A phenylalanine, set among other hydrophobic side chains on the strands of a Flavobacteriia transcription elongation factor, is the most distinctive residue of the site on this target. The binder is a 93-residue minibinder. All structures here, and all gains, losses and neutral effects, are computational estimates rather than measurements.

Target sequence: MLKINVVNKCEEVIQGSINRYKERVQELSDSLADNDASNDAEDDDGSGELMADFERYNNLKDEHEKLKRAFENISYGSGKTAVTEGALVSTDTNVFLISVSLGELTTDEGDKCFVISSNAPIYEAMKGLTTGDSFTFNGVTRRIIQIN

Starting binder: MSKASKFKEPPLILQDENGEELAFFLAKEDGKPVMYVYDDEEKYLADITFRQKGDELEVEVNSDPKSALSEETVEKAKEMFELNFGKDVEILN

Predicted starting complex, target first:
């Protein structure tokens, strides 16, 4: 598993989400403008729902832009030897990227990686460990095979 | 239902056994964490309520019969929740 492929997939997923939410915001903005142009202020029953959706998608867009900035502020460079932020941690069971919270991603090459933040409980179980160390989380013991 | 109403945090992503990308939006309903599950076209599929029973995490799935999640996908979602939040269902405070 190449670290750069995992990092690139993370960026693709985050940016893809931002682009989709921008698109939804634009569609709702257009719908709100069309309602306003109808000049029927007394029968504007649908505008409340459109405005609520607009605010929701705009908040999601803003939160994903914050997620992108947090992702970009992490150093993913070579030379990681311990489980720290930006490390790719390969275990005998799973692979983890210590980054932002994204779930489980599959790279274009078919490799699976959990992308977790340093706030995740499983990170607390493994932080600071090195290759050859073991940790136990939720009754499962994992051995660290490689850190990149 | 309030399934679409108030997601304020980014979702967690998971592929199902068919390679379809699913988004899991975390919310709190009646004091319990709930993941609302959408496909890549933003169509609602299901919601998963999490509750702690002793030392175990239990799930309750509500779905449209035509959109039902597979057992494998539900187990993956439970694992993903545990890795990110543990078994303490009050982590969404």
């Amino acid at each position: 598993m190449l670290k750069i492929n995992v990092v690139n997939k993370c960026e693709e997923v985050i940016q893809g989400s931002i682009n989709r939410y921008k698109e939804r915001v634009q569609e709702l903005s257009d719908s709100l403008a069309d309602n306003d142009a109808s000049n029927d202020a007394e029968d504007d029953d649908g505008s409340g729902e459109l405005m609520a959706d607009f605010e929701r998608y705009n908040n999601l867009k803003d939160e994903h832009e914050k997620l992108k900035r947090a992702f970009e502020n992490i150093s993913y460079g070579s030379g990681k030897t311990a489980v720290t932020e930006g490390a790719l941690v390969s275990t005998d069971t799973n692979v983890f990227l210590i980054s932002v919270s994204l779930g489980e991603l599959t790279t274009d090459e078919g490799d699976k990686c959990f992308v977790i933040s340093s706030n995740a409980p499983i990170y607390e179980a493994m932080k600071g460990l090195t290759t050859g160390d073991s940790f136990t989380f939720n009754g499962v013991t994992r051995r660290i095979i490689q850190i990149n | 239902m309030s399934k679409a109403s108030k997601f304020k945090e980014p979702p967690l992503i998971l592929q199902d056994e068919n390679g379809e990308e699913l988004a899991f939006f975390l919310a709190k309903e009646d004091g319990k964490p709930v993941m609302y599950v959408y496909d890549d076209e933003e169509k609602y599929l299901a919601d998963i309520t999490f509750r702690q029973k002793g030392d175990e995490l239990e799930v309750e799935v509500n779905s449209d019969p035509k959109s039902a999640l597979s057992e494998e996908t539900v187990e993956k979602a439970k694992e993903m929740f545990e890795l990110n939040f543990g078994k303490d269902v009050e982590i969404l405070n």

That phenylalanine, Phe114, clusters with the target's Phe96, Ile122 and Phe137 beneath the binder's helix. The binder's first strand pairs with the target's Leu102 and Glu104, while its loops reach the target's helices. Each variant is compared with the parent sequence, the best design so far.

With arginine in place of Lys8, glutamate in place of Pro11 and isoleucine in place of Leu83, the binder is predicted to bind far worse. Leu83 rests on the target's cluster, whereas the other two only graze the target. No reliable pose emerges, so the cause is unresolved.

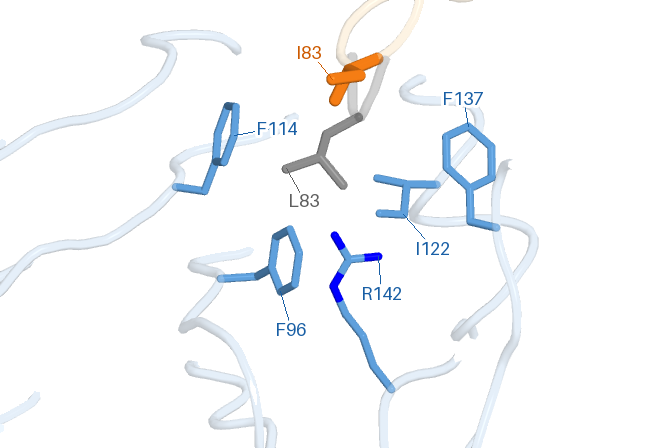
Isoleucine in place of Leu83 near the target's Phe96, Phe114, Ile122 and Phe137, with the old side chain gray, the new orange and target residues blue. Dashes in these pictures mark polar contacts in a single prediction; the text goes by what most predictions agree on, which may be fewer bonds.

Valine in place of Ile13 and phenylalanine in place of Leu83 bring a predicted improvement, and both are carried forward. Val13 preserves the strand pairing, though it leaves the target's Leu105. Phe83 keeps the cluster contacts, reaches the target's Arg142 and adds a backbone hydrogen bond with its Ile122. The ring plausibly fills this aromatic site better, but neither replacement is tested alone.

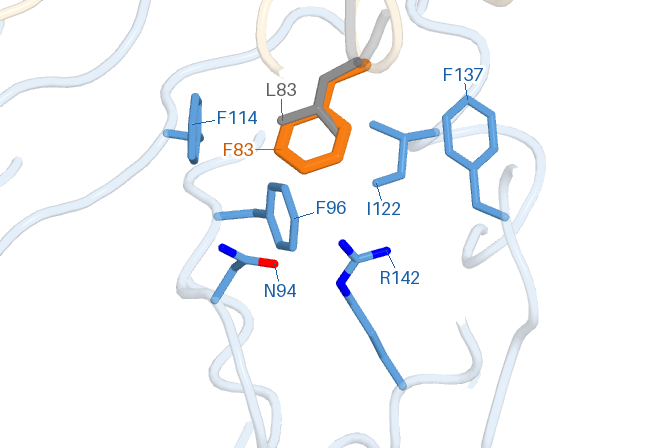
Phenylalanine in place of Leu83, with the target's Phe96, Phe114, Ile122, Phe137 and Arg142.

Serine in place of Asp40 and arginine in place of Glu82 yield a binder expected to hold about as firmly, so the parent sequence stays. Ser40 gives up a marginal contact with the target's Arg20. Arg82 hydrogen-bonds to the target's Asn138, but the binder's Lys87 leaves that residue, perhaps an even trade.

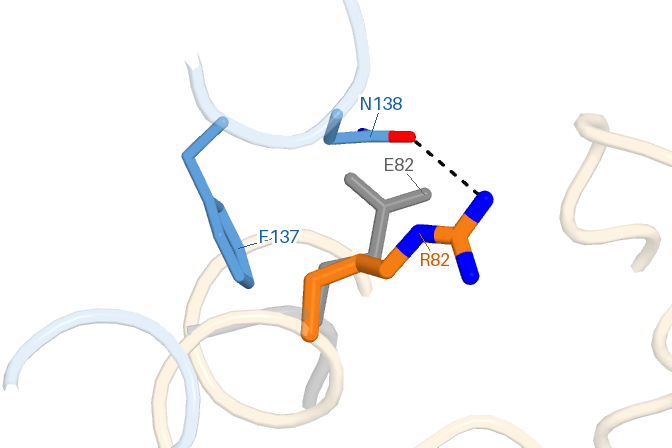
Arginine in place of Glu82, with the target's Phe137 and Asn138.

With asparagine in place of Asp40, tryptophan in place of Phe83 and methionine in place of Phe85, predicted affinity stays about level. Trp83 still covers the target's cluster, exchanging Arg142 for Asn94, which suggests room for a larger ring. The other two positions contribute little contact before or after.

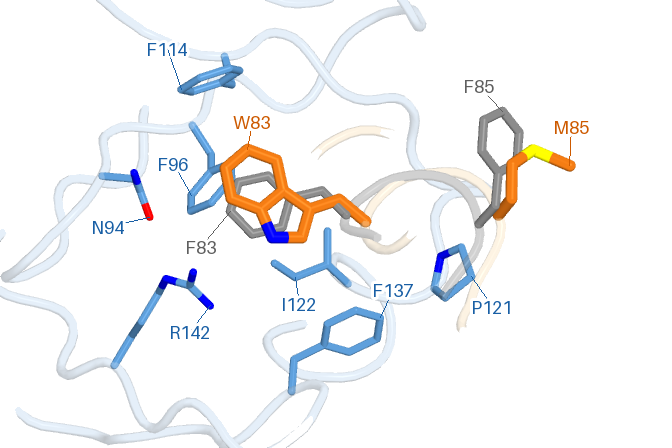
Tryptophan in place of Phe83 and methionine in place of Phe85, with the target's Asn94, Phe114, Pro121 and Arg142.

The form with isoleucine in place of Ser5, methionine in place of Phe83 and tyrosine in place of Asn84 is modelled to grip less tightly. Ile5 remains peripheral, while Met83 loses the target's Phe137 and Arg142. Tyr84 trades a hydrogen bond to the target's Ser101 for packing and backbone bonds around its Gly103 and Val115, displacing the binder's Met80 from Gly103. Thinner coverage of the cluster or crowding beside it could be responsible.

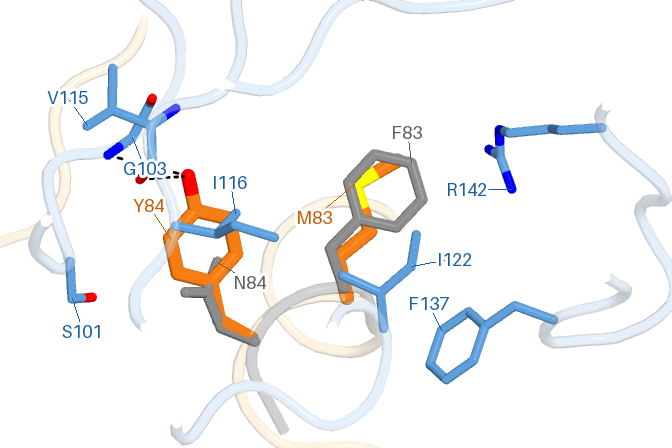
Methionine in place of Phe83 and tyrosine in place of Asn84, with the target's Ser101, Gly103, Val115 and Phe137.

Methionine in place of Ala4 and methionine in place of Leu12 leave predicted binding essentially as it was. Met4 brushes the target's Tyr57 and Leu60. Met12, still hydrophobic, keeps the target's Leu102 and Gly103 but loses Ser101.

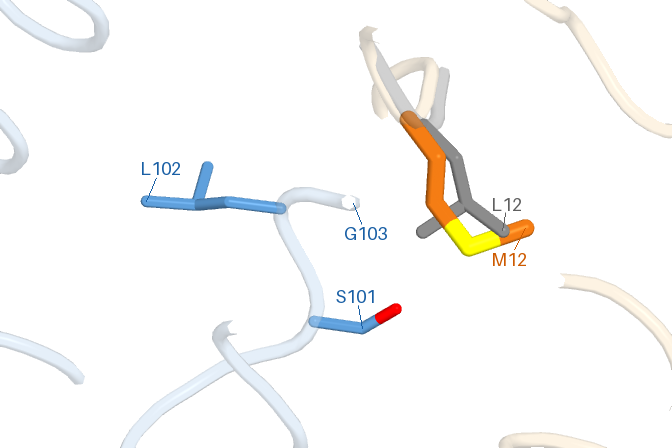
Methionine in place of Leu12, with the target's Ser101, Leu102 and Gly103.

With arginine in place of Pro10 and threonine in place of Asn84, the binder probably binds far worse. Arg10 leaves the target's Glu63 and bonds to the backbone of its Ser101, while Thr84 loses the hydrogen bond to that serine. The binder's Phe83 also loses its backbone bond, hinting that the helix sits less well.

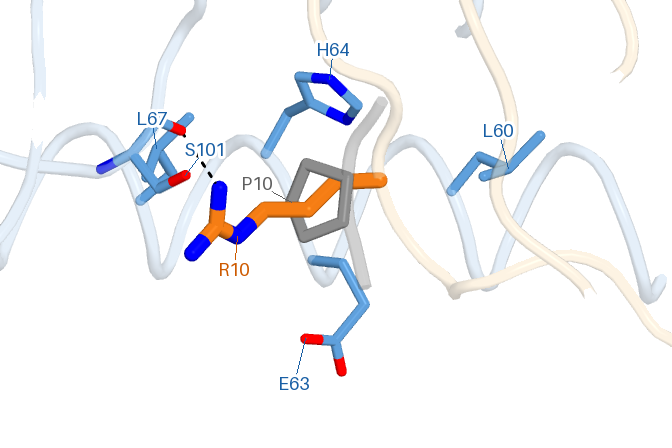
Arginine in place of Pro10, with the target's Glu63, His64, Leu67 and Ser101.

Glutamine in place of Ser2 and leucine in place of Asn84 amount to a predicted setback. Position 2 stays clear of the target, so suspicion falls on Leu84, which lies against the target's Ile116 but cannot hydrogen-bond to its Ser101.

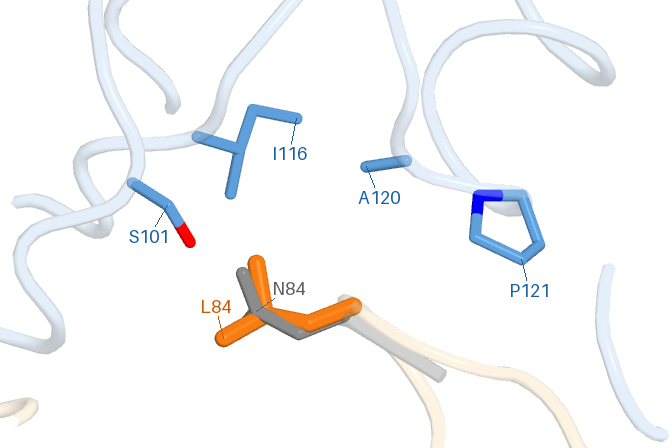
Leucine in place of Asn84, with the target's Ser101 and Ile116.

Leucine in place of Met1 and arginine in place of Glu79 give a binder computed to hold about as firmly as the parent sequence. Leu1 only skims a target helix, and Arg79 loosens the contact with the target's Phe114. Even a charge reversal seems tolerated there.

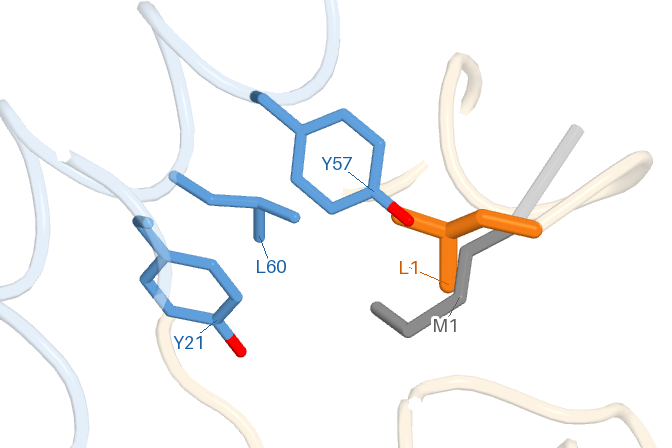
Leucine in place of Met1, with the target's Tyr57 and Leu60.

With alanine in place of Pro11 and glutamine in place of Glu79, predicted affinity falls sharply. No dependable pose remains; in the parent sequence these positions touch the target's His64 and Phe114, respectively. Since position 79 accepts arginine, the likelier cause is losing Pro11, whose ring may brace the loop before the pairing strand.

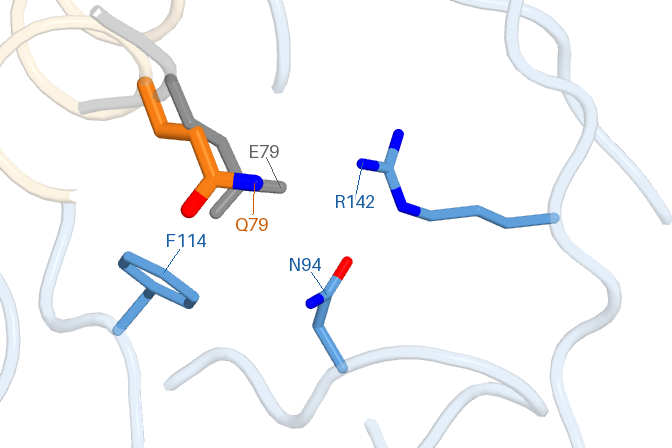
Glutamine in place of Glu79, with the target's Asn94, Phe114 and Arg142.

The form with lysine in place of Gln15 and leucine in place of Gly86 is expected to grip about as tightly. Lys15 brings a like charge near the target's Lys9. Leu86 gains packing on the target's Phe137 and Asn138, but the binder's Lys87 loses Asn138, so the effects may cancel.

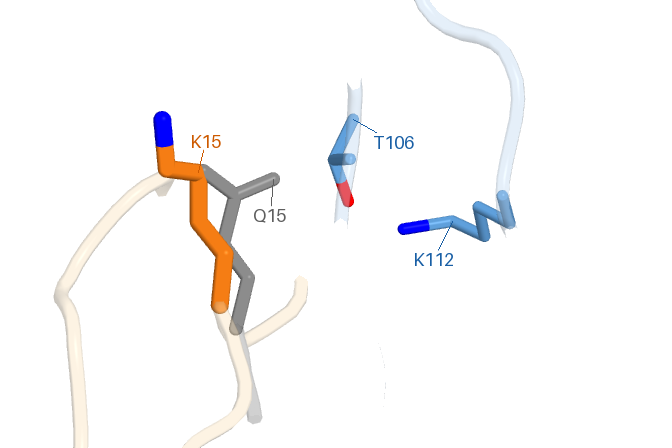
Lysine in place of Gln15, with the target's Thr106 and Lys112.

Methionine in place of Glu79 and valine in place of Asn84 leave modelled binding much as it was. Met79 maintains contact with the target's Phe114. Val84 makes only glancing contacts and no hydrogen bond to the target's Ser101, so that bond appears dispensable here. The contacts do not explain why this variant fares better than the one with Leu84.

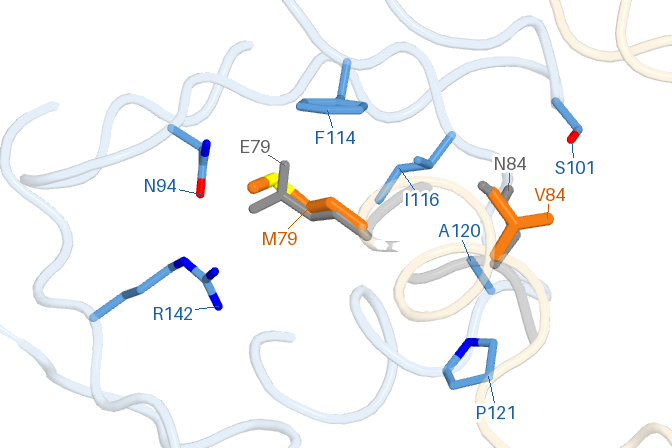
Valine in place of Asn84 and methionine in place of Glu79, with the target's Ser101, Phe114 and Ile116.

With arginine in place of Glu42, methionine in place of Phe83 and serine in place of Asn84, predicted binding is far worse. Glu42 forms a salt bridge with the target's Arg24 and a hydrogen bond to its Tyr57; Arg42 loses both and approaches its Arg20, where repulsion is likely. Met83 again loses the target's Phe137 and Arg142, and Ser84 scarcely reaches its Ser101. All three may contribute.

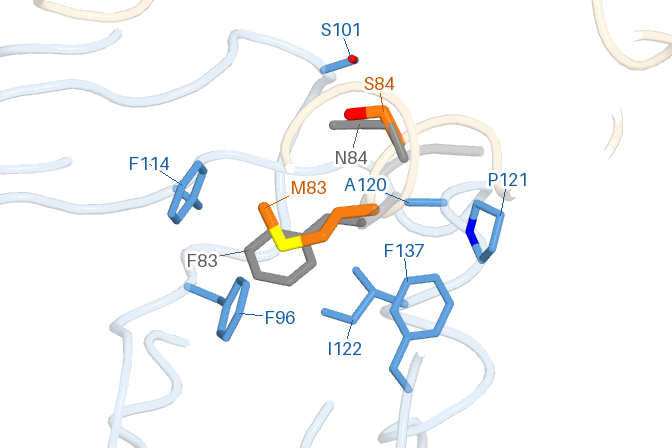
Methionine in place of Phe83 and serine in place of Asn84, with the target's Ser101, Phe114, Ile122 and Phe137.

Tyrosine in place of Ala4, leucine in place of Glu21 and glutamate in place of Ala23 produce a predicted improvement and enter the parent sequence. None of these positions previously had steady contact. Tyr4 now lies against the target's Arg56, Leu21 grazes its Val13 and Arg20, and Glu23 forms a salt bridge with its Arg20 and a hydrogen bond to its Tyr21. The binder's Gln15 extends the strand pairing, while its Glu42 gives up the bonds to the target's Arg24 and Tyr57. Broader engagement of the helices may explain the gain, though no single replacement can be credited.

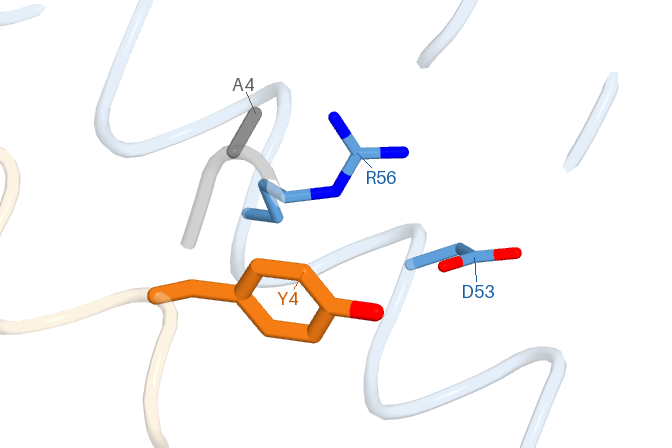
Tyrosine in place of Ala4, with the old binder laid onto the new pose, near the target's Asp53 and Arg56.

Tyrosine in place of Gln15 and valine in place of Ile91 yield a binder predicted to hold about as firmly. Tyr15 trades hydrogen bonds with the target's Glu104 and Thr106 for packing along its Leu105 and Thr106, which may compensate. Position 91 stays off the interface.

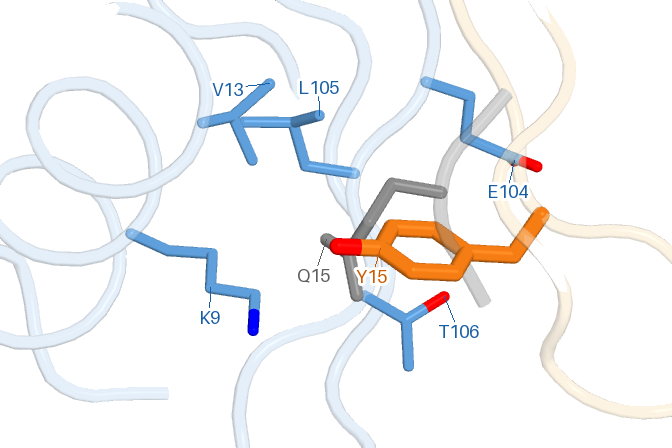
Tyrosine in place of Gln15, with the target's Glu104, Leu105 and Thr106.

With leucine in place of Pro10, tyrosine in place of Met35 and asparagine in place of Lys87, predicted affinity is about unchanged. Leu10 keeps the target's Glu63 and His64 and adds Leu67, so proline seems unnecessary here. Asn87 hydrogen-bonds to the target's Asn138 where lysine rested against it, and Tyr35 makes no steady contact.

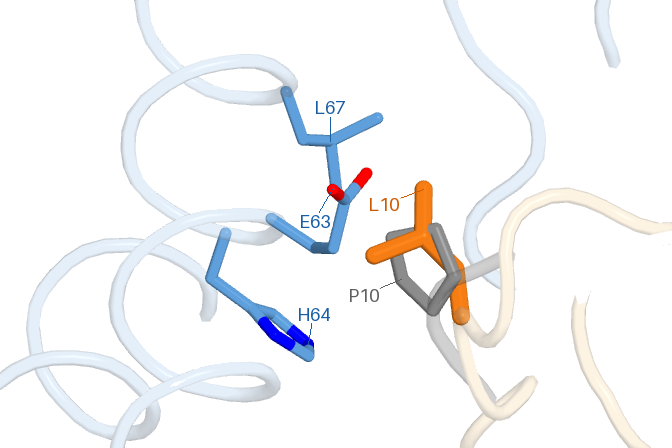
Leucine in place of Pro10, with the target's Glu63, His64 and Leu67.

The best design carries Tyr4, Val13, Leu21, Glu23 and Phe83. It is predicted to bind far better than the starting binder, with a confidently modelled interface.

Final binder: MSKYSKFKEPPLVLQDENGELLEFFLAKEDGKPVMYVYDDEEKYLADITFRQKGDELEVEVNSDPKSALSEETVEKAKEMFEFNFGKDVEILN

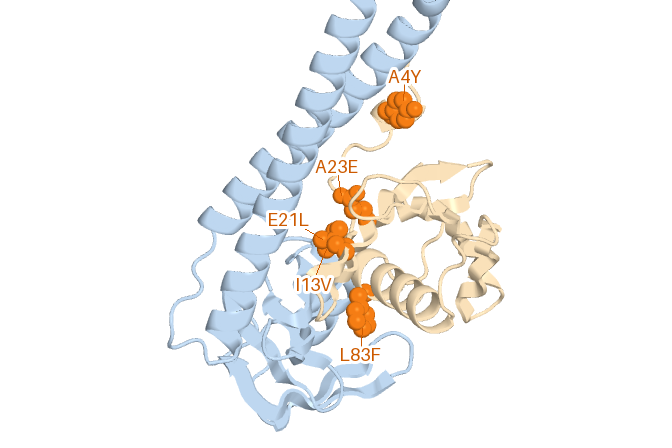
The final complex, with the target pale blue, the binder pale orange and side chains that differ from the start as orange spheres.

Against this target, the predictions favor an aromatic residue at binder position 83, covering the target's Phe96, Phe114, Ile122 and Phe137, and a strand around position 13 paired with the target's Leu102 and Glu104. They favor glutamates at binder positions 23 and 42 facing the target's Arg20 and Arg24, possibly aided by tyrosine at 4. Proline at 11 and asparagine at 84 are the safest choices, although valine is tolerated at 84, and positions 15 and 79 accept varied chemistry. Best avoided, on evidence from combined replacements, are losing Pro11, arginine at 10 or 42, methionine at 83, and leucine or tyrosine at 84.